# Substitutions in a nanobody designed against the RelE toxin

The target was the addiction module toxin RelE from Oenococcus, and the binder was a 124-residue nanobody (VHH). Every structure and every verdict on binding here came from prediction, not measurement.

Target sequence: MVDNPKFEDIKRADGTSEFFDYLSGLPDKEQAKILSRIKNIEEFGIQIAQQNQWVAYLDDNLYEIRSRVGNSQQREIYFRLERNVYKITHGFIKKTRKTPPKELRHAQEVKKRFLKDWQKQKQSND

Starting nanobody: QVQLVESGGGMVQPGGSLRLSCAASGFTFSDKSMAWVRRAPGKGPEWVSTIFAPADYIYYADSVKGRFTISRDNAKNTLYLQMNSLKPEDTALYYCARKRPGRGGNGQENFGYWGQGTQVTVSS

The predicted pose of the binder on its target:
Amino acid sequence: MVDNPKFEDIKRADGTSEFFDYLSGLPDKEQAKILSRIKNIEEFGIQIAQQNQWVAYLDDNLYEIRSRVGNSQQREIYFRLERNVYKITHGFIKKTRKTPPKELRHAQEVKKRFLKDWQKQKQSND
Amino acid sequence: QVQLVESGGGMVQPGGSLRLSCAASGFTFSDKSMAWVRRAPGKGPEWVSTIFAPADYIYYADSVKGRFTISRDNAKNTLYLQMNSLKPEDTALYYCARKRPGRGGNGQENFGYWGQGTQVTVSS
Repeated sequence: MVDNPKFEDIKRADGTSEFFDYLSGLPDKEQAKILSRIKNIEEFGIQIAQQNQWVAYLDDNLYEIRSRVGNSQQREIYFRLERNVYKITHGFIKKTRKTPPKELRHAQEVKKRFLKDWQKQKQSND
Repeated sequence: QVQLVESGGGMVQPGGSLRLSCAASGFTFSDKSMAWVRRAPGKGPEWVSTIFAPADYIYYADSVKGRFTISRDNAKNTLYLQMNSLKPEDTALYYCARKRPGRGGNGQENFGYWGQGTQVTVSS
């Protein structure tokens, strides 16, 4: 039995995150669509999300969540931390056919920094 | 037209509690993200908390996390802020805010609709 996936943002010391900043800057319909999509992925699981193309592989344990409102295409990059826990690095509005290389590089940097700190925390606690 | 009216402020001693309310009218409250922002004397605006719709995802500034609770009652078009364990640093004019329509992609700031504010003063 696999626990339902749980998506979490990566919080700064002040309690905000890049994901929070992204959501807060979007029109209400786009916010609602993104949050609704994440809820559906958490409810139905990653396999169903992949089958419905709600998510897509990018590179090296990096994926994107997909949604659309009119001509606006929302993207949120994430990675799998462990079994059912997924971390969102950031979001952006996609204006090109391909994910811009800068967004992928940014997600790679955020992932690397998070994993380094997480490993330190894990070793310190054990 | 959009109206936001805050109430529930007052004077309390450190460690005390207050519950702020914000009555909203002139828009469909239930499908809008709402926030609390405060302004301490001599300082600029400081974001306190946001509640998103429709999933009611909630974010807090680290300075208030664990002490403040944002909530909403969509049937009454009312936003709330329960403030517990109040500190002198929480002294400020507290505003209910709604995000500026049509702003997207840039993130971070701008609530285009504000109430008049309600004063919270925490002192011995």

Residues are numbered sequentially along each chain, not by an antibody scheme. In the starting model, CDR2 lay against a helical face of the target. Binder F52 packed against target F20, L23, Q31 and L35, and binder Y57 also rested on L35. Binder W47, T50 and Y59 gathered around target F20, with Y59 hydrogen bonding to target D9. In CDR1, S33 hydrogen bonded to target Q31 and K32 touched target D28. Framework D62 and CDR3 residue K99 made hydrogen bonds to the target's backbone. Each candidate was built from the best design so far, the incumbent, and compared with it.

1. The first candidate combined Y57N and G104S. Y57 had rested on target L35, while G104 in CDR3 had grazed target G25 and L26. When these substitutions were introduced, predicted binding was greatly weakened, and the starting design stayed. No reliable pose emerged. Polar asparagine was probably a poor partner for leucine, although losing a flexible glycine may also have mattered.

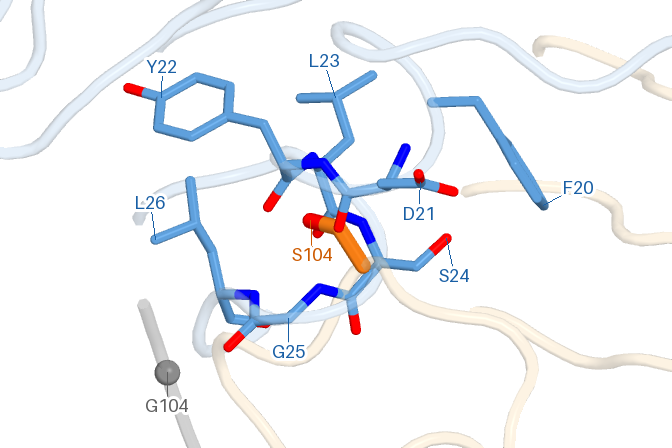
G104S laid onto the earlier pose near target residues F20 to L26, with the old residue gray, the new one orange and the target blue. Dashes in these pictures mark polar contacts in a single prediction; the text goes by what most predictions agree on, which may be fewer bonds.

2. P54A in CDR2 and Q108L in CDR3 changed residues that had no consistent contact with the target. Engineered into the incumbent, the pair loosened predicted binding and was dropped. The complex could not be modelled with confidence, and the earlier contacts did not explain the loss.

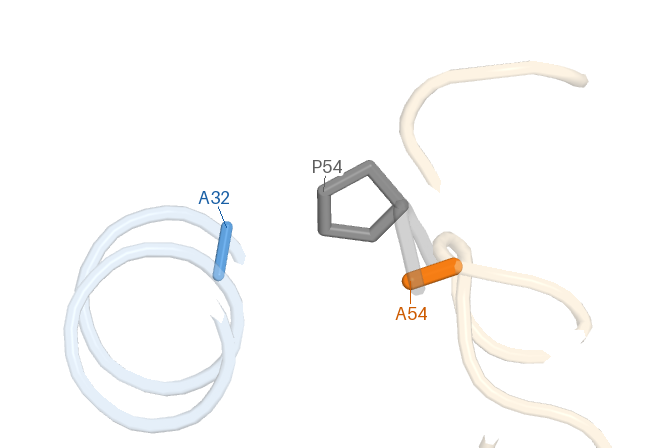
P54A laid onto the earlier pose beside target A32.

3. F52I shortened the side chain lying among target F20, L23, Q31 and L35, and Q108N changed a residue with no regular partner. The computed verdict was much weaker binding, so neither was kept. The nanobody's placement became uncertain. Isoleucine is hydrophobic, but it probably could not cover the patch as a broad aromatic ring had.

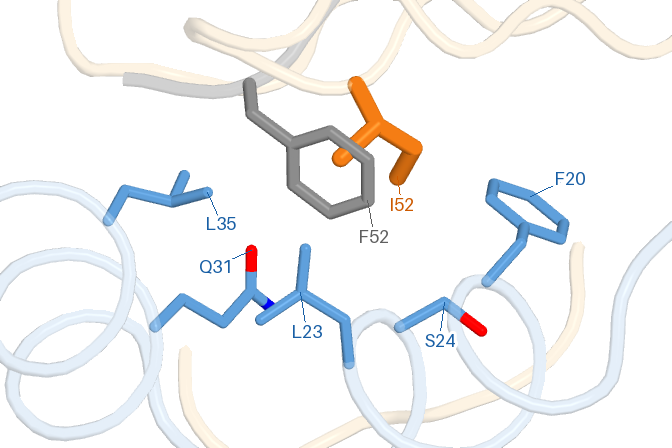
F52I with target F20, L23, S24, Q31 and L35.

4. Y57V replaced the tyrosine on target L35, and G105N replaced a CDR3 glycine that brushed target G25. With both introduced, predicted binding improved, and this candidate became the incumbent. V57 still met L35, and N105 still only brushed G25. Elsewhere, binder A55 reached L35, and binder R103 gained packing on target P27 and a salt bridge with E30, while binder K32 left target D28. A compact hydrophobic residue at 57 may have let the loops settle better, but neither substitution was tested alone.

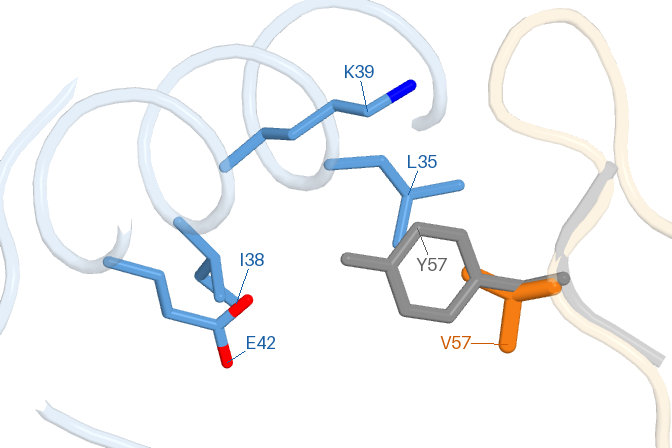
Y57V with target L35, I38, K39 and E42.

5. F52P and Y59N changed two CDR2 aromatics. F52 had covered the patch between target F20 and L35, and Y59 had hydrogen bonded to target D9 while lying against K11 and F20. Built into the incumbent, they sharply loosened modelled binding and were discarded. No dependable pose was found. Removing both rings likely stripped away central packing, and proline may also have distorted the backbone.

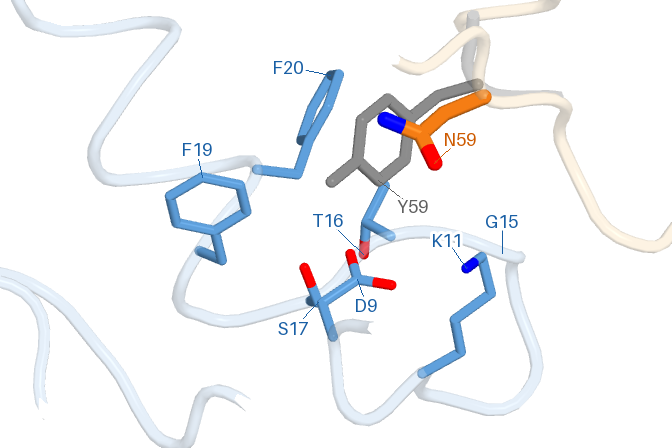
Y59N laid onto the earlier pose near target D9, K11, F19 and F20.

6. D31E lengthened a CDR1 residue that only skimmed target D28, and I58T changed a CDR2 residue with no lasting target contact. The prediction was improved binding, and both were carried forward. E31 still skimmed D28, and T58 found no partner. Binder K99 gained packing on target G25, but the contacts offered no clear explanation.

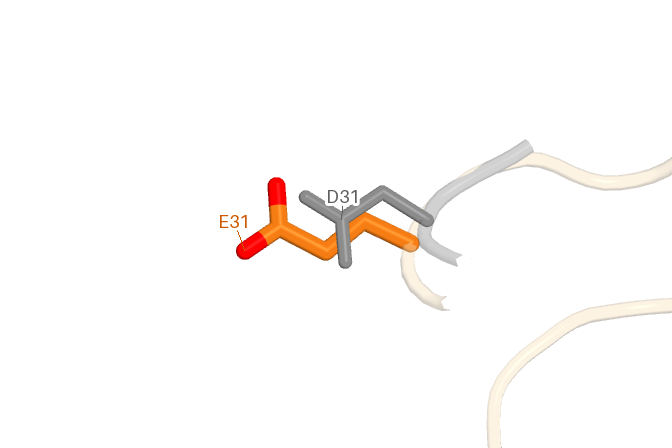
D31E, with no target residue near enough to be drawn.

7. S33N altered the CDR1 serine bonded to target Q31, and G107V altered a CDR3 glycine lightly touching target D21. When they were introduced, predicted binding fell steeply, and the incumbent stood. N33 kept the hydrogen bond, V107 made no stable contact, and the pose shifted. Binder G102 gained a backbone bond to target S24, but R103 lost target P27 and E30, and K99 lost target G25. Added bulk at either site may have displaced CDR3.

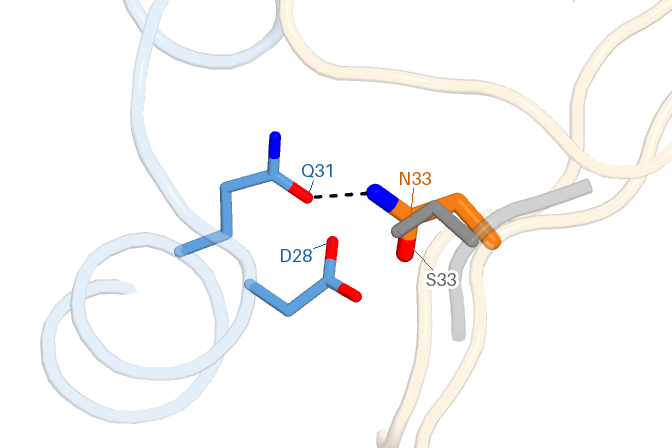
S33N with target D28 and Q31.

8. A53M and Y59M placed methionines in CDR2. A53 had grazed target A32 and L35, and Y59 had engaged target D9, K11 and F20. Engineered into the incumbent, the pair greatly loosened predicted binding and was rejected. M53 gained nothing, while M59 lay on target F19 and F20 without engaging D9 or K11. Binder D62 also lost its backbone bond to target D14, and W47 and F52 lost some packing. This suggested that hydrophobic contact alone could not replace tyrosine's ring and hydroxyl, though M53 may have contributed.

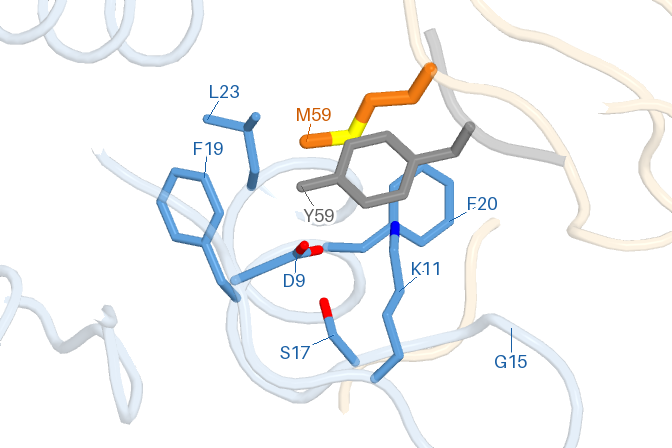
Y59M with target D9, K11, F19, F20 and L23.

9. K99D and N105D put aspartates into CDR3, where K99 had lain against target S24 and G25, and N105 had brushed G25. The computed result was far weaker binding, leaving the incumbent in place. No trustworthy pose was obtained. A short acidic side chain probably could not reproduce lysine's reach, and may have been unfavorable near the target's backbone carbonyls.

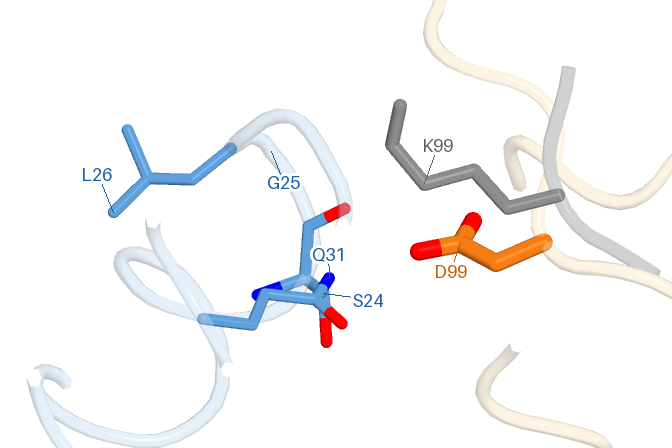
K99D laid onto the earlier pose near target S24, G25, L26 and Q31.

10. P54A and A55L changed neighbors in CDR2. By then P54 rested on target A32, while A55 only grazed target L35. When both were introduced, predicted binding improved, making this the incumbent. A54 touched A32 and L35, and L55 packed against L35 and target K39. Fuller hydrophobic coverage of the helix was the likely reason, since lysine's long carbon chain also offers a packing surface. P54A had appeared in the weaker second candidate, so it did not guarantee a gain.

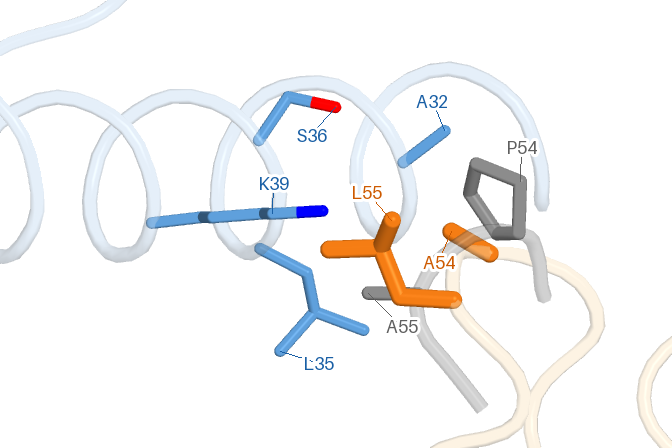
P54A and A55L with target A32, L35, S36 and K39.

11. K32E reversed a CDR1 charge that now formed a salt bridge with target D28, and A54Y enlarged the residue on target A32 and L35. Placed in the incumbent, they loosened modelled binding severely and were not kept. E32 sat near the like-charged D28, and Y54 retained only A32. Binder D62 and K99 gained contacts, but R103 lost target P27 and S72, and G104 lost its backbone bond to target G25. Charge repulsion and crowding were both plausible causes.

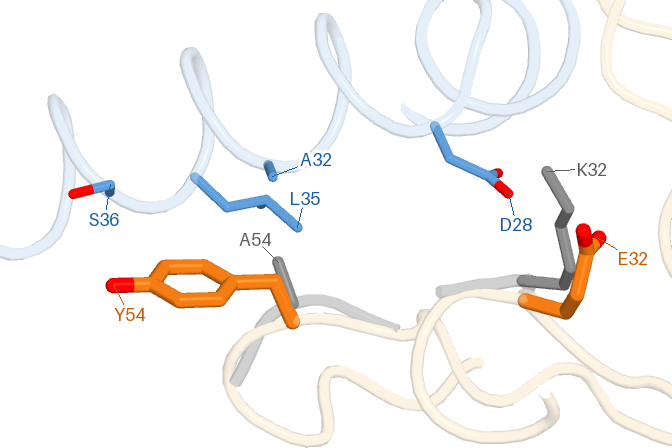
A54Y and K32E with target D28, A32, L35 and S36.

12. S33R replaced the serine bonded to target Q31, and Y59I replaced the tyrosine on target D9, K11 and F20. The prediction was much weaker binding, and the incumbent remained. The new contacts could not be assigned reliably. Isoleucine's side chain cannot hydrogen bond to D9, and arginine is far larger than serine, so either could have been responsible.

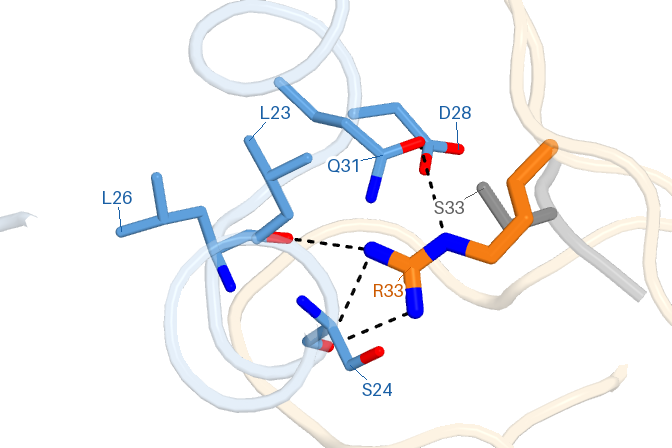
S33R with target L23, S24, L26, D28 and Q31.

13. L55A and V57Y restored two starting residues. L55 had contacted target L35 and K39, and V57 had contacted L35. When these were introduced, predicted binding was greatly weakened, so L55 and V57 stayed. Y57 still met L35, but A55 had no steady partner. Binder A54 lost target A32 and N106 lost target D21, although K99 gained a bond to the backbone of target L26. The helix apparently suited leucine at 55 with a compact neighbor at 57.

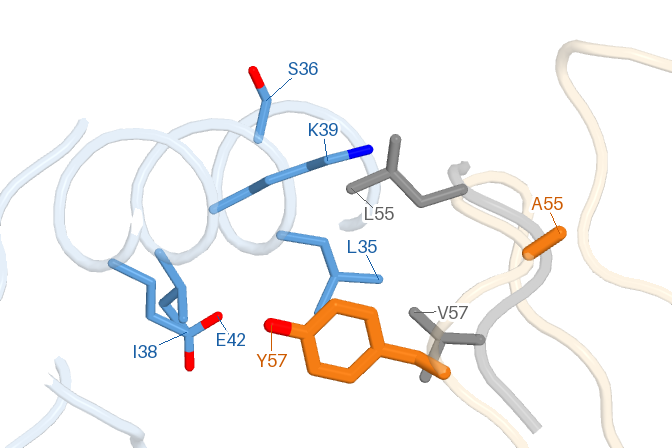
V57Y and L55A with target L35, S36, I38, K39 and E42.

14. S33R was paired with G102W. S33 had bonded to target Q31, and G102 in CDR3 had skimmed target G25, L26 and P27. Engineered into the incumbent, the pair sharply loosened predicted binding and was set aside. R33 bonded to the backbone of target S24 instead, and W102 reached target F20. Binder R103, however, lost target P27, E30 and S72. The new contacts seemingly did not repay those displaced.

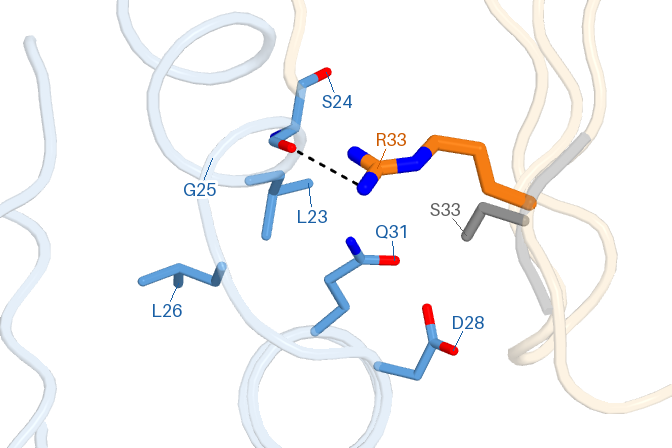
S33R with target L23, S24, G25, L26, D28 and Q31.

15. F52T and V57F removed one CDR2 ring and added another. F52 had touched target F20, L23, S24, Q31 and L35, while V57 had touched L35. The computed verdict was far weaker binding, and the incumbent was retained. No convincing pose emerged. A ring at 57 probably could not make up for one missing at 52.

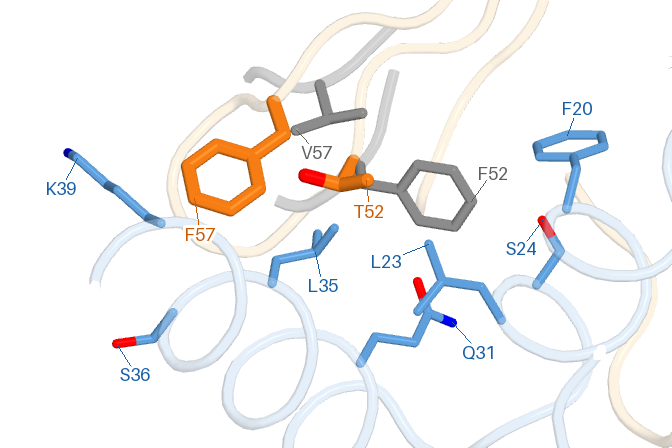
F52T and V57F with target F20, L23, Q31, L35 and K39.

The best design was the tenth candidate, carrying D31E, P54A, A55L, Y57V, I58T and G105N. It was predicted to bind far better than the starting design, with a confidently modelled interface.

Final nanobody: QVQLVESGGGMVQPGGSLRLSCAASGFTFSEKSMAWVRRAPGKGPEWVSTIFAALDVTYYADSVKGRFTISRDNAKNTLYLQMNSLKPEDTALYYCARKRPGRGNNGQENFGYWGQGTQVTVSS

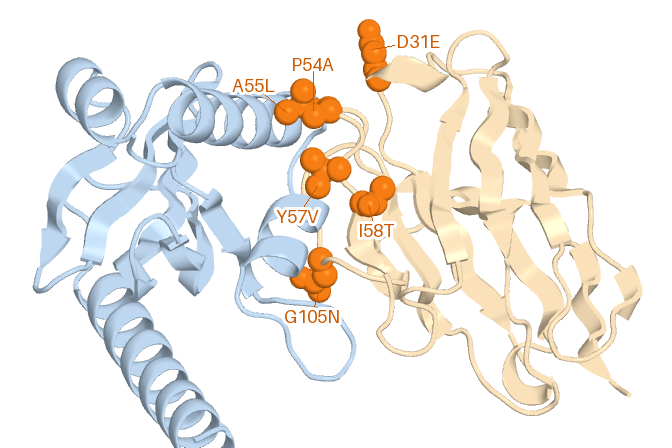
The final complex, with the target pale blue, the binder pale orange and side chains that differ from the start as orange spheres.

The predictions favored a binder that covered the target's hydrophobic surface at F20, L23 and L35. Binder F52 occupied the center, supported by W47 and T50, while Y59 combined packing with a hydrogen bond to target D9. Every candidate that replaced F52 or Y59 fared far worse, though each carried a second substitution. Along target A32, L35 and K39, the preferred combination was a small residue at binder position 54, leucine at 55 and a compact hydrophobic residue at 57.

Around this core, the models favored matched polar partners: binder K32 opposite target D28, a small hydrogen bonding serine at 33 for target Q31, and binder R103 reaching target P27, E30 and S72. Binder D62, G104 and N106 added hydrogen bonds to target D14, G25 and D21, respectively. Judging from paired substitutions, the changes to avoid were acidic residues at binder positions 32 and 99, a large ring at 54, and added bulk at 33 or at the CDR3 glycines 102, 104 and 107.